The starting design is a nanobody of 124 residues, and it has no well-defined place on its target: the model cannot settle on how the two fit together. The target is a lipoprotein from Francisella adeliensis, possibly just one domain of it.

Target sequence: MWWDIMLVSKYYQNTAMKKIILMTLALSVVLLTSCSNDAKKKEEQQRKCNAVYTSCNDGCAPITNPDTVTPAITTPATCTCGDPIAAGFPAGSTSTLQGACTAGAACIIRDSGGAQIGIAPVASYTAGTTTPGTTIPGETVENTQCLQNCTDALNQCSPY

Starting nanobody: QVQLVESVGGLVQPGDSLRLSCAASGPGADNYDMAWFRQVPGKEREFVSHISRSGSTRYADSVEGRFTISRDSAKRTVYLQMNTLAPEDTAAYYCAAIRTRYSRGFYFFKIESWGQGTLVTVSS

A model of the two together, with the target as the first chain:
């Protein structure tokens, strides 16, 4: 081992070999320096890309889907008035509902001249119905398109 | 025929009570069912309450739970107790003498006689 070092030192004293060895060492130092500078530039670029990526992600607002609404269905109450002629009121008498159709509603009996001559409870009543509506709240989810755009931009920015 | 005279009405405030009476006189005054109607000026006269000779009562939905009809056969008088009065109760109130008709499973109330009417005003 020490003999190999001594042999290399003896060759190094030759003027032609000294020039070759010195030029080889200088070229090696230039190449190593160039590789180190490229690595530093790539590291700095990656740090810039990562900072832009973080800001991009922070700007991606979540998406809230719309609510699902089913409206209420309402069937109105119905009322009918009896026949006043069948009850012995004069010909031309009419019977009409007073006010809203409810279980306690009344029919007003009028003669042909419009005078009120009688009253009766409604002859038939069918109650109204209501089917309640529903609302299902919409979900809030990640904005996956926005986040993917940030990832795509990072990949284009990165030196590798 | 049967004559009907209502009591004097009045001017009251929202939430007040008022009692109306209707005295019946003349031939067969005991033989009628009695009713109250009311009329807002420019509108049709509407049914309010009915009491049969046996004491069975009926009310329009708009007054049920607030108004009470009663009668004193000895005095030939019908009453309308009006509680929790509101501005929409403002009207001329009429007493009516009624005869029941029955046909094909339905009851009909024939109006035989009207009172002169009495004004009830509920301030807004």
């Amino acid at each position: 081992m020490w003999w190999d070092i001594m042999l290399v030192s003896k060759y190094y004293q030759n003027t032609a070999m000294k020039k070759i060895i010195l030029m080889t060492l200088a070229l090696s130092v230039v190449l190593l320096t160039s590789c180190s500078n490229d690595a530093k530039k790539k590291e700095e670029q990656q740090r810039k890309c990562n900072a832009v990526y973080t800001s991009c992600n922070d700007g991606c607002a979540p998406i809230t889907n719309p609510d699902t609404v089913t409206p209420a269905i309402t069937t109105p109450a119905t009322c009918t008035c009896g026949d006043p002629i069948a009850a012995g009121f004069p010909a031309g008498s009419t019977s009409t509902l007073q006010g809203a159709c409810t279980a306690g509603a009344a029919c007003i009996i009028r003669d042909s001249g419009g005078a009120q001559i009688g009253i009766a409870p409604v002859a038939s009543y069918t109650a109204g119905t209501t089917t309640p509506g529903t609302t299902i709240p919409g979900e809030t989810v990640e904005n996956t398109q926005c986040l993917q755009n940030c990832t795509d931009a990072l990949n284009q920015c990165s030196p590798y | 025929q049967v004559q009907l005279v209502e009591s004097v009405g009045g001017l009251v405030q929202p939430g007040d009570s008022l009692r109306l009476s209707c005295a019946a006189s003349g031939p067969g005054a005991d033989n009628y069912d009695m009713a109250w109607f009311r009329q807002v000026p420019g509108k049709e006269r509407e049914f309010v309450s009915h009491i049969s000779r046996s004491g069975s009562t009926r009310y329009a939905d708009s007054v049920e739970g607030r108004f009470t009809i009663s009668r004193d056969s000895a005095k030939r008088t019908v009453y309308l107790q009006m509680n929790t009065l509101a501005p929409e109760d403002t009207a001329a109130y009429y007493c009516a003498a009624i005869r029941t008709r029955y046909s094909r499973g339905f009851y009909f109330f024939k109006i035989e006689s009207w009172g002169q009417g009495t004004l009830v005003t509920v301030s807004s």

All structures and outcomes here come from a structural model, so they are plausible predictions that no experiment has checked. Residues are numbered sequentially along each chain, without antibody-specific numbering. Each step makes one or more swaps in the best binder so far, called the reference.

## Step 1: F109R

Binder Phe109 lies in CDR3, the third antigen-binding loop, and has no dependable contacts. The swap trades its ring for a long, positively charged side chain. Against the reference, the F109R variant is predicted to lose on affinity. It remains unplaced on the target, so no contact explains the loss.

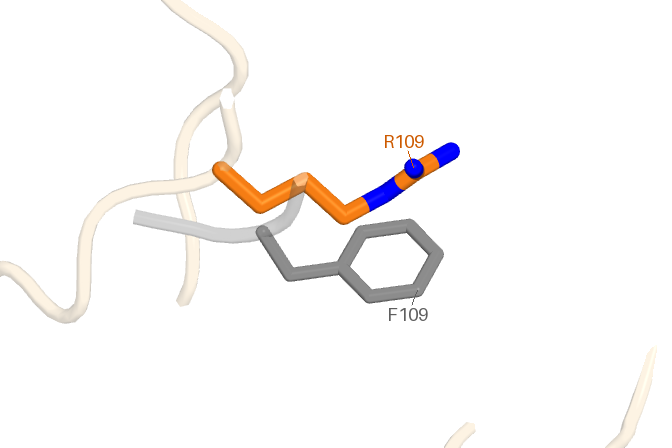
F109R, with the old binder laid onto the new pose, shows the old side chain in gray and the new in orange; target residues, blue in these close-ups, are too distant to appear. In every panel, a dashed line is a polar contact in that particular model; a bond that most other predictions lack is treated as absent in the text.

## Step 2: F108L, F109L and I111H

Two CDR3 rings become leucines, and Ile111 becomes a more polar histidine. None has a known partner. The interface after these swaps is plausibly less stable. The binder still finds no clear position, and the swaps cannot be judged separately.

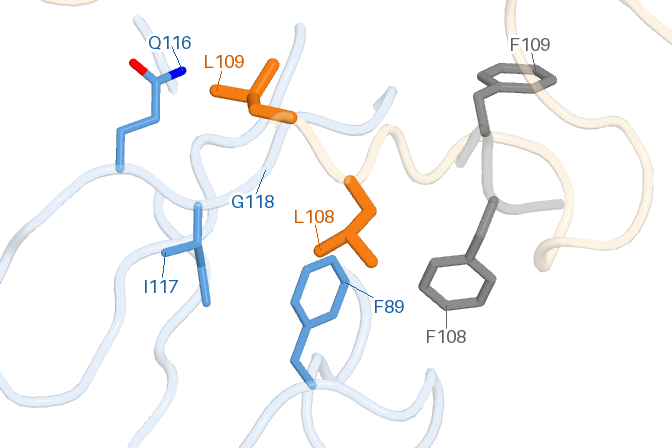
F108L and F109L, with the old binder laid onto the new pose, near target Phe89, Gln116, Ile117 and Gly118.

## Step 3: F108L and F109L

The same unplaced phenylalanines become leucines, this time with Ile111 intact. Looking at this pair, the predicted binding verdict is unfavorable. No reliable pose appears. Leucine is hydrophobic too, so the size or flatness of one or both rings may matter.

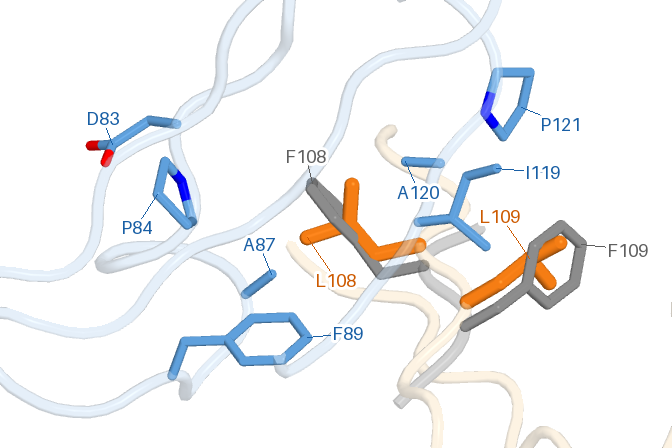
F108L and F109L beside target Asp83, Pro84, Ala87, Phe89 and Ile119 to Pro121.

## Step 4: F109T

The binder is altered by F109T, which puts a small, polar residue in place of a ring with no established contacts. Its modelled grip on the target is thereby loosened. The placement stays uncertain, though this second single swap again suggests that the ring is useful.

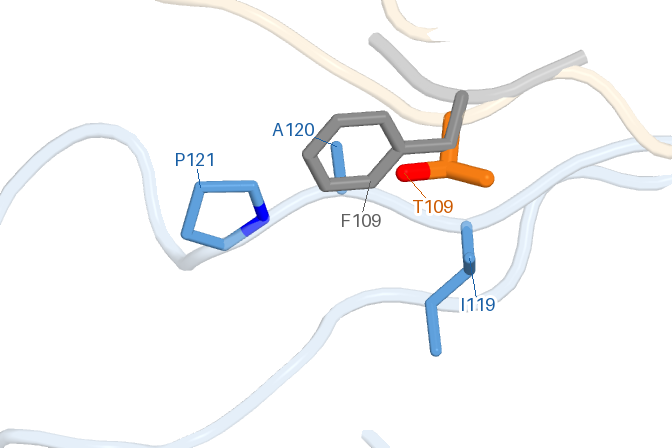
F109T beside target Ile119, Ala120 and Pro121.

## Step 5: F106W, F108D and F109L

Among CDR3 phenylalanines with no assigned partners, one grows, one becomes acidic and one becomes aliphatic. Against the reference, this variant loses on predicted affinity. Without a dependable pose, the cause cannot be traced.

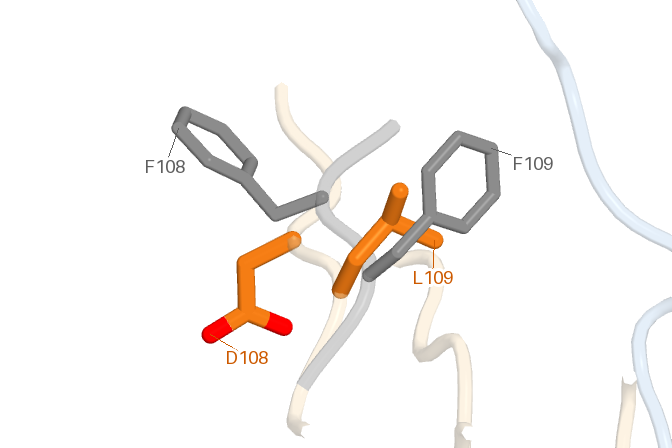
F108D and F109L, with the old binder laid onto the new pose and no target residue near enough to draw.

## Step 6: S103D, R104W and F106I

These swaps make CDR3 more negative and move an aromatic ring earlier in the loop. The old residues have no reliable contacts. The resulting interface is plausibly less stable. The model again cannot place the binder, and the starting design remains the reference.

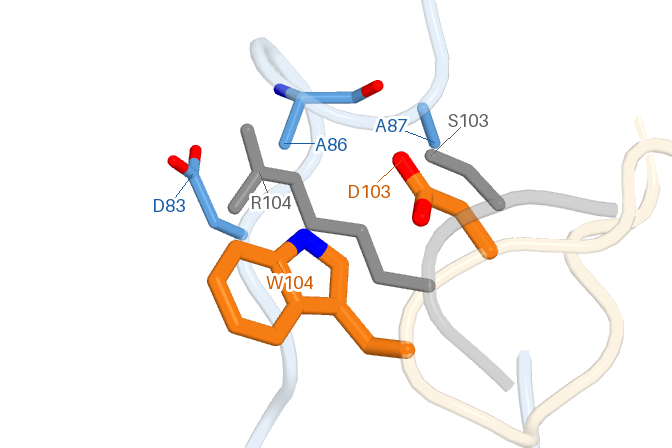
S103D and R104W beside target Asp83, Ala86 and Ala87.

## Step 7: R58F

Binder Arg58, in CDR2, also lacks a defined partner. Phenylalanine replaces its flexible, charged side chain with a rigid, nonpolar one. Looking at R58F, the computed binding verdict is favorable, and this variant becomes the reference.

A clear pose now emerges, with Phe58 resting on target Ala106 and Pro121. These nonpolar strand residues probably suit a ring better than a charge, which is costly to strip of water.

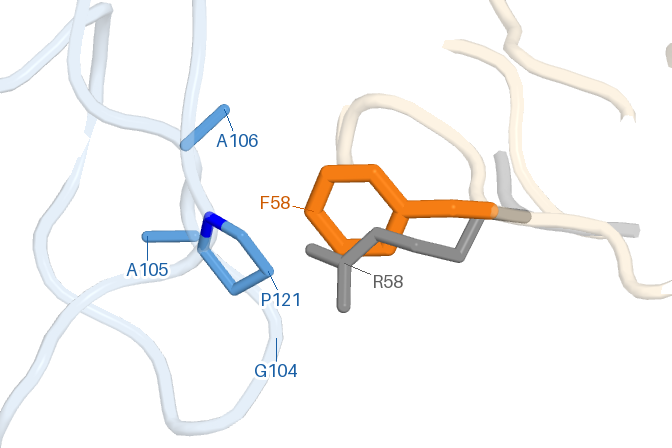
R58F beside target Gly104, Ala105, Ala106 and Pro121.

## Step 8: I111N

In the reference, binder Ile111 lies against target Ile117 and Gly118, and forms a backbone-to-backbone hydrogen bond with Ile117. Asparagine is similar in size but polar. With I111N, the binder's modelled grip is greatly loosened.

The defined pose disappears. Asparagine has the same backbone groups, so the likely loss is the hydrophobic packing that holds them against the target strand.

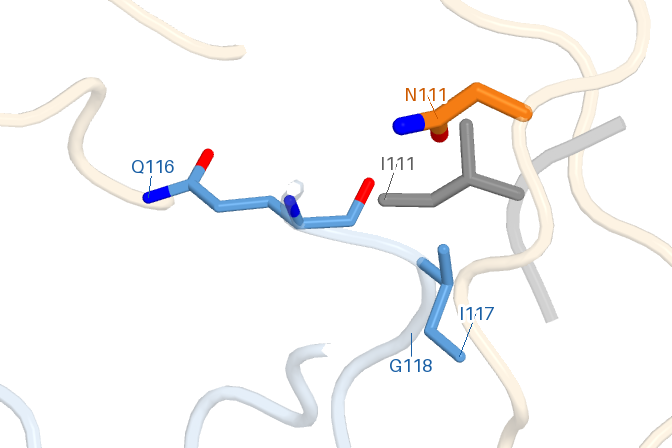
I111N, with the variant laid onto the earlier pose, beside target Gln116, Ile117 and Gly118.

## Step 9: F58Y

This swap adds a hydroxyl to the binder ring that covers target Ala106 and Pro121. Against the reference, the F58Y variant is expected to lose on affinity.

Tyr58 keeps Pro121 but leaves Ala106. In the binder framework, Phe47 also loses target Ala106, while Glu46 gains contact with target Gln98. Accommodating the hydroxyl may shift the binder and reduce its cover of Ala106.

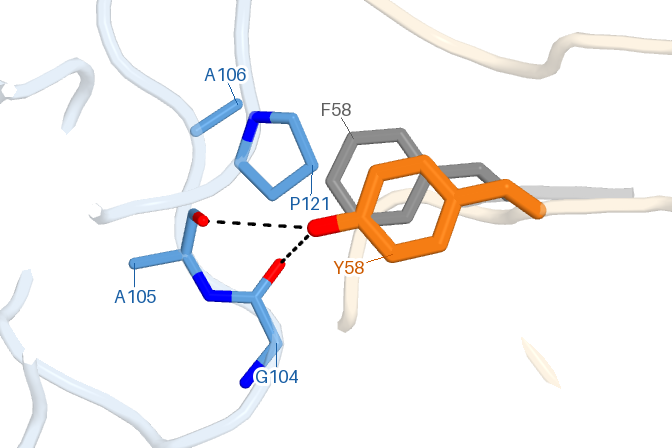
F58Y beside target Gly104, Ala105, Ala106 and Pro121.

## Step 10: F108L

Binder Phe108 nestles among target Gly82, Asp83, Ala87, Phe89, Ile109 and Ala120. Leucine keeps the nonpolar character with less bulk. The interface after F108L is plausibly far less stable.

The model can no longer place the binder. The broad ring probably bridges the target's loop, helix and strand residues in a way that leucine cannot.

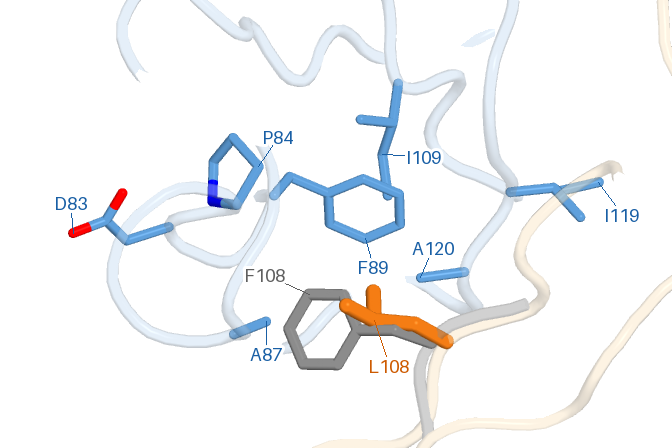
F108L beside target Asp83, Pro84, Ala87, Phe89, Ile109, Ile119 and Ala120.

## Step 11: F108N, F109Y and K110R

Binder Phe108 occupies the pocket just described. Its neighbour Phe109 touches target Ile119 and Pro121 and shares a backbone hydrogen bond with Ile119, while binder Lys110 lies against target Phe89. Looking at these swaps together, the predicted binding verdict is unfavorable.

The pose becomes uncertain again. Given step 10, removing the ring at binder position 108 is the leading suspect, although this variant does not isolate it.

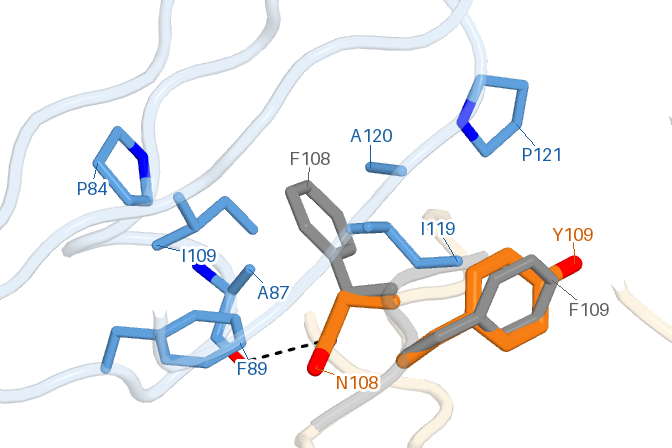
F108N and F109Y beside target Pro84, Ala87, Phe89, Ile109 and Ile119 to Pro121.

## Step 12: R101K and Y107P

In CDR3, Arg101 hydrogen-bonds to the backbone of target Ala87 and Gly88, and Tyr107 only grazes target Ala120 and Pro121. The binder is altered by R101K and Y107P. Its computed grip is thereby greatly tightened, and both swaps enter the reference.

Pro107 settles against target Pro121, while Lys101 just brushes target Ala87, Gly88 and Phe89. The arginine's hydrogen bonds vanish, as does one from binder Ser103 to the backbone of target Ala86. The contacts alone therefore hardly explain the gain. Proline restricts backbone motion and may hold CDR3 in a suitable shape, but neither swap is tested alone.

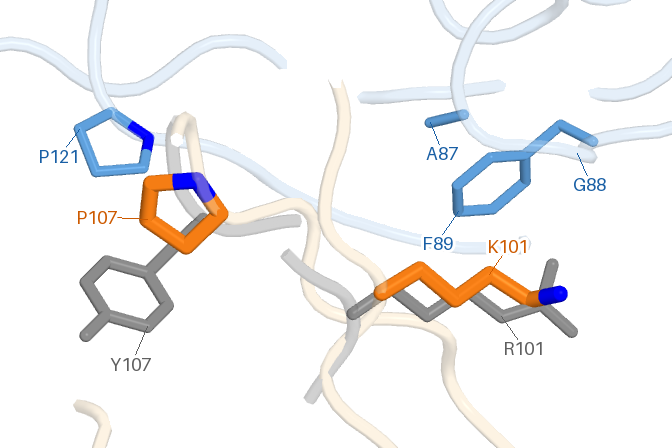
R101K and Y107P beside target Ala87, Gly88, Phe89 and Pro121.

## Step 13: S103A and F109Y

One swap removes a hydroxyl from binder Ser103, which touches target Ala87. The other adds one to binder Phe109, on target Ile119 and Pro121. Against the reference, this variant roughly ties on predicted affinity and is not kept.

Ala103 reaches target Ala86 as well as Ala87. Tyr109 preserves the old packing and backbone hydrogen bond, suggesting that either ring serves here.

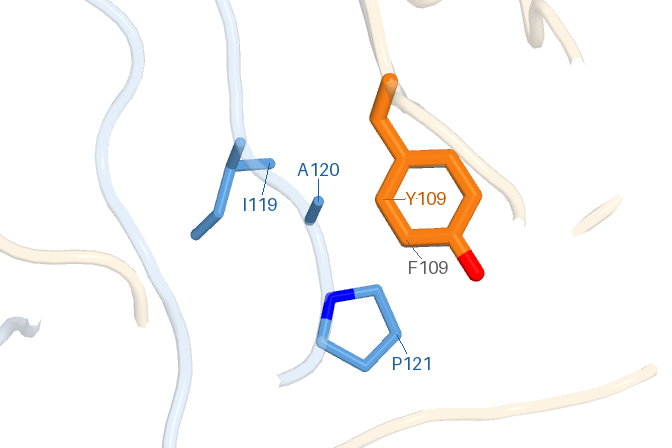
F109Y beside target Ile119, Ala120 and Pro121.

## Step 14: F58Y and F106L

Binder Phe58 still covers target Ala106 and Pro121, and binder Phe106 touches target Ala123. The interface after F58Y and F106L is plausibly about as stable as before, so the reference stands.

Leu106 retains target Ala123. Tyr58 again gives up target Ala106, and binder Phe109 loses target Pro121. The contacts do not explain why these losses cost so little; the reshaped CDR3 or the leucine may compensate.

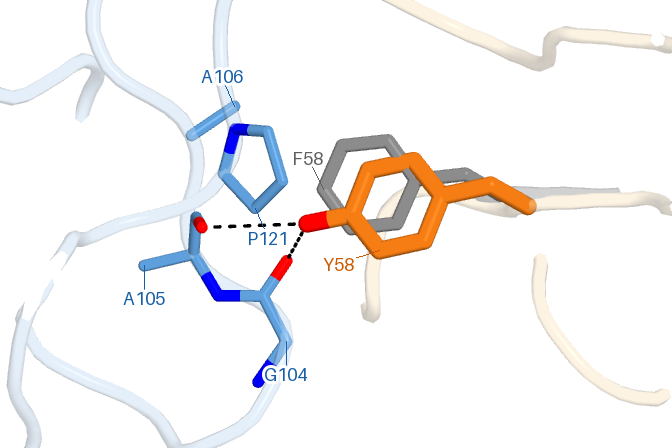
F58Y beside target Gly104, Ala105, Ala106 and Pro121.

## Step 15: F58W, R104G and F109Y

The binder ring on target Ala106 and Pro121 is enlarged. Binder Arg104, which has no persistent target contact, loses its side chain, and binder Phe109, on target Ile119 and Pro121, gains a hydroxyl. Looking at this combination, the predicted binding verdict is favorable, and all three swaps are carried forward.

Trp58 spreads across target Ala106, Ile119, Ala120 and Pro121 and hydrogen-bonds to the backbone of target Gly104. Binder Gly104 stays out of contact, and Tyr109 repeats the phenylalanine's interactions. Tryptophan's wider surface and ring NH offer the likeliest explanation, though the other swaps may contribute.

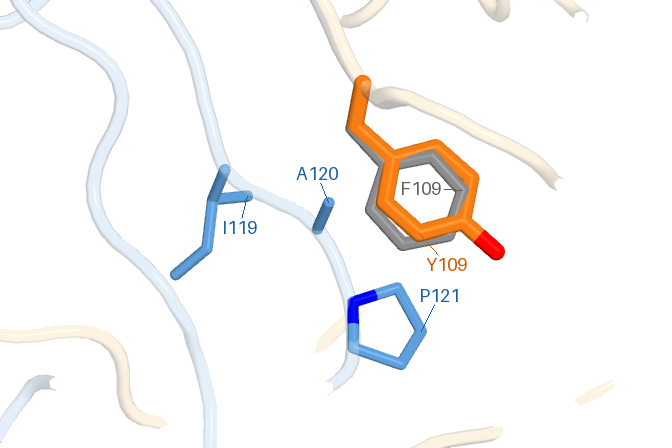
F109Y beside target Ile119, Ala120 and Pro121.

## Step 16: F106N

Binder Phe106 now lies along target Pro121, Val122 and Ala123. The binder is altered by F106N, which substitutes a small amide. Its modelled grip stays about as it was, and the swap is not kept.

Asn106 only skims Ala123, while binder Pro107 regains a contact with target Pro121 that the reference lacks. The neighbour may make up the difference, or the ring may contribute little.

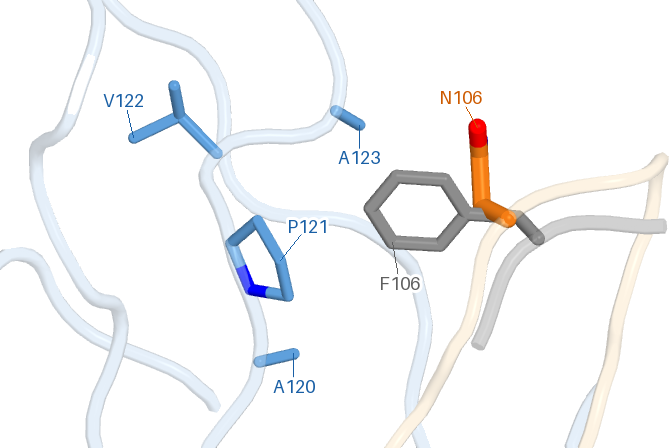
F106N beside target Ala120, Pro121, Val122 and Ala123.

## The resulting design

The best design overall comes from step 15 and differs from the start by R58W, R101K, R104G, Y107P and F109Y. It has a well-defined modelled interface and is predicted to bind far better than the starting nanobody.

Final nanobody: QVQLVESVGGLVQPGDSLRLSCAASGPGADNYDMAWFRQVPGKEREFVSHISRSGSTWYADSVEGRFTISRDSAKRTVYLQMNTLAPEDTAAYYCAAIRTKYSGGFPFYKIESWGQGTLVTVSS

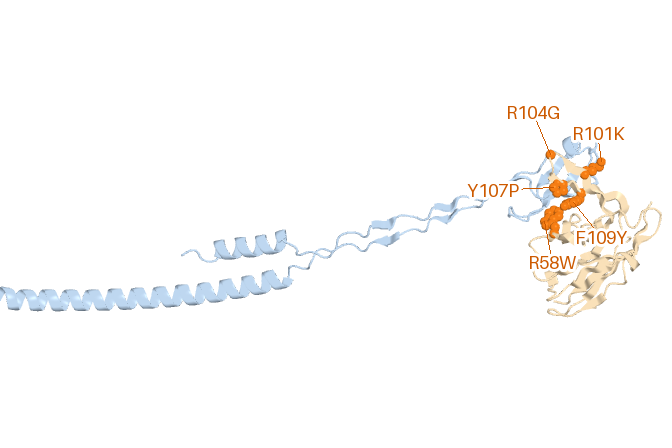
The whole final complex, with the target pale blue, the binder pale orange and the side chains changed from the start as orange spheres.

## What this target wants

The predictions favor a binder that covers the nonpolar target strand from Ile117 to Pro121 and pairs with its backbone, here through binder residues 109 and 111. They favor hydrophobic isoleucine at binder position 111 and either phenylalanine or tyrosine at 109. Phenylalanine at binder position 108 appears essential, filling the pocket around target Ala87, Phe89, Ile109 and Ala120.

At binder position 58, they favor a ring that covers both target Ala106 and Pro121, with tryptophan in the best design. Lys101 and Pro107 are favored as a pair, while binder positions 103 and 106 seem more forgiving.

The framework adds contacts that no swap tests. Binder Phe37 and Phe47 lie on target Ile119, binder Glu44 forms a salt bridge with target Arg110, and binder Arg45, Phe47 and Asp61 hydrogen-bond to target Gln116, Gln98 and Thr102, respectively.

In the binder, the predictions argue against arginine at 58 and offer no support for tyrosine there. They also disfavor arginine or threonine at 109 and, most strongly, shrinking the ring at 108 or placing polar asparagine at 111.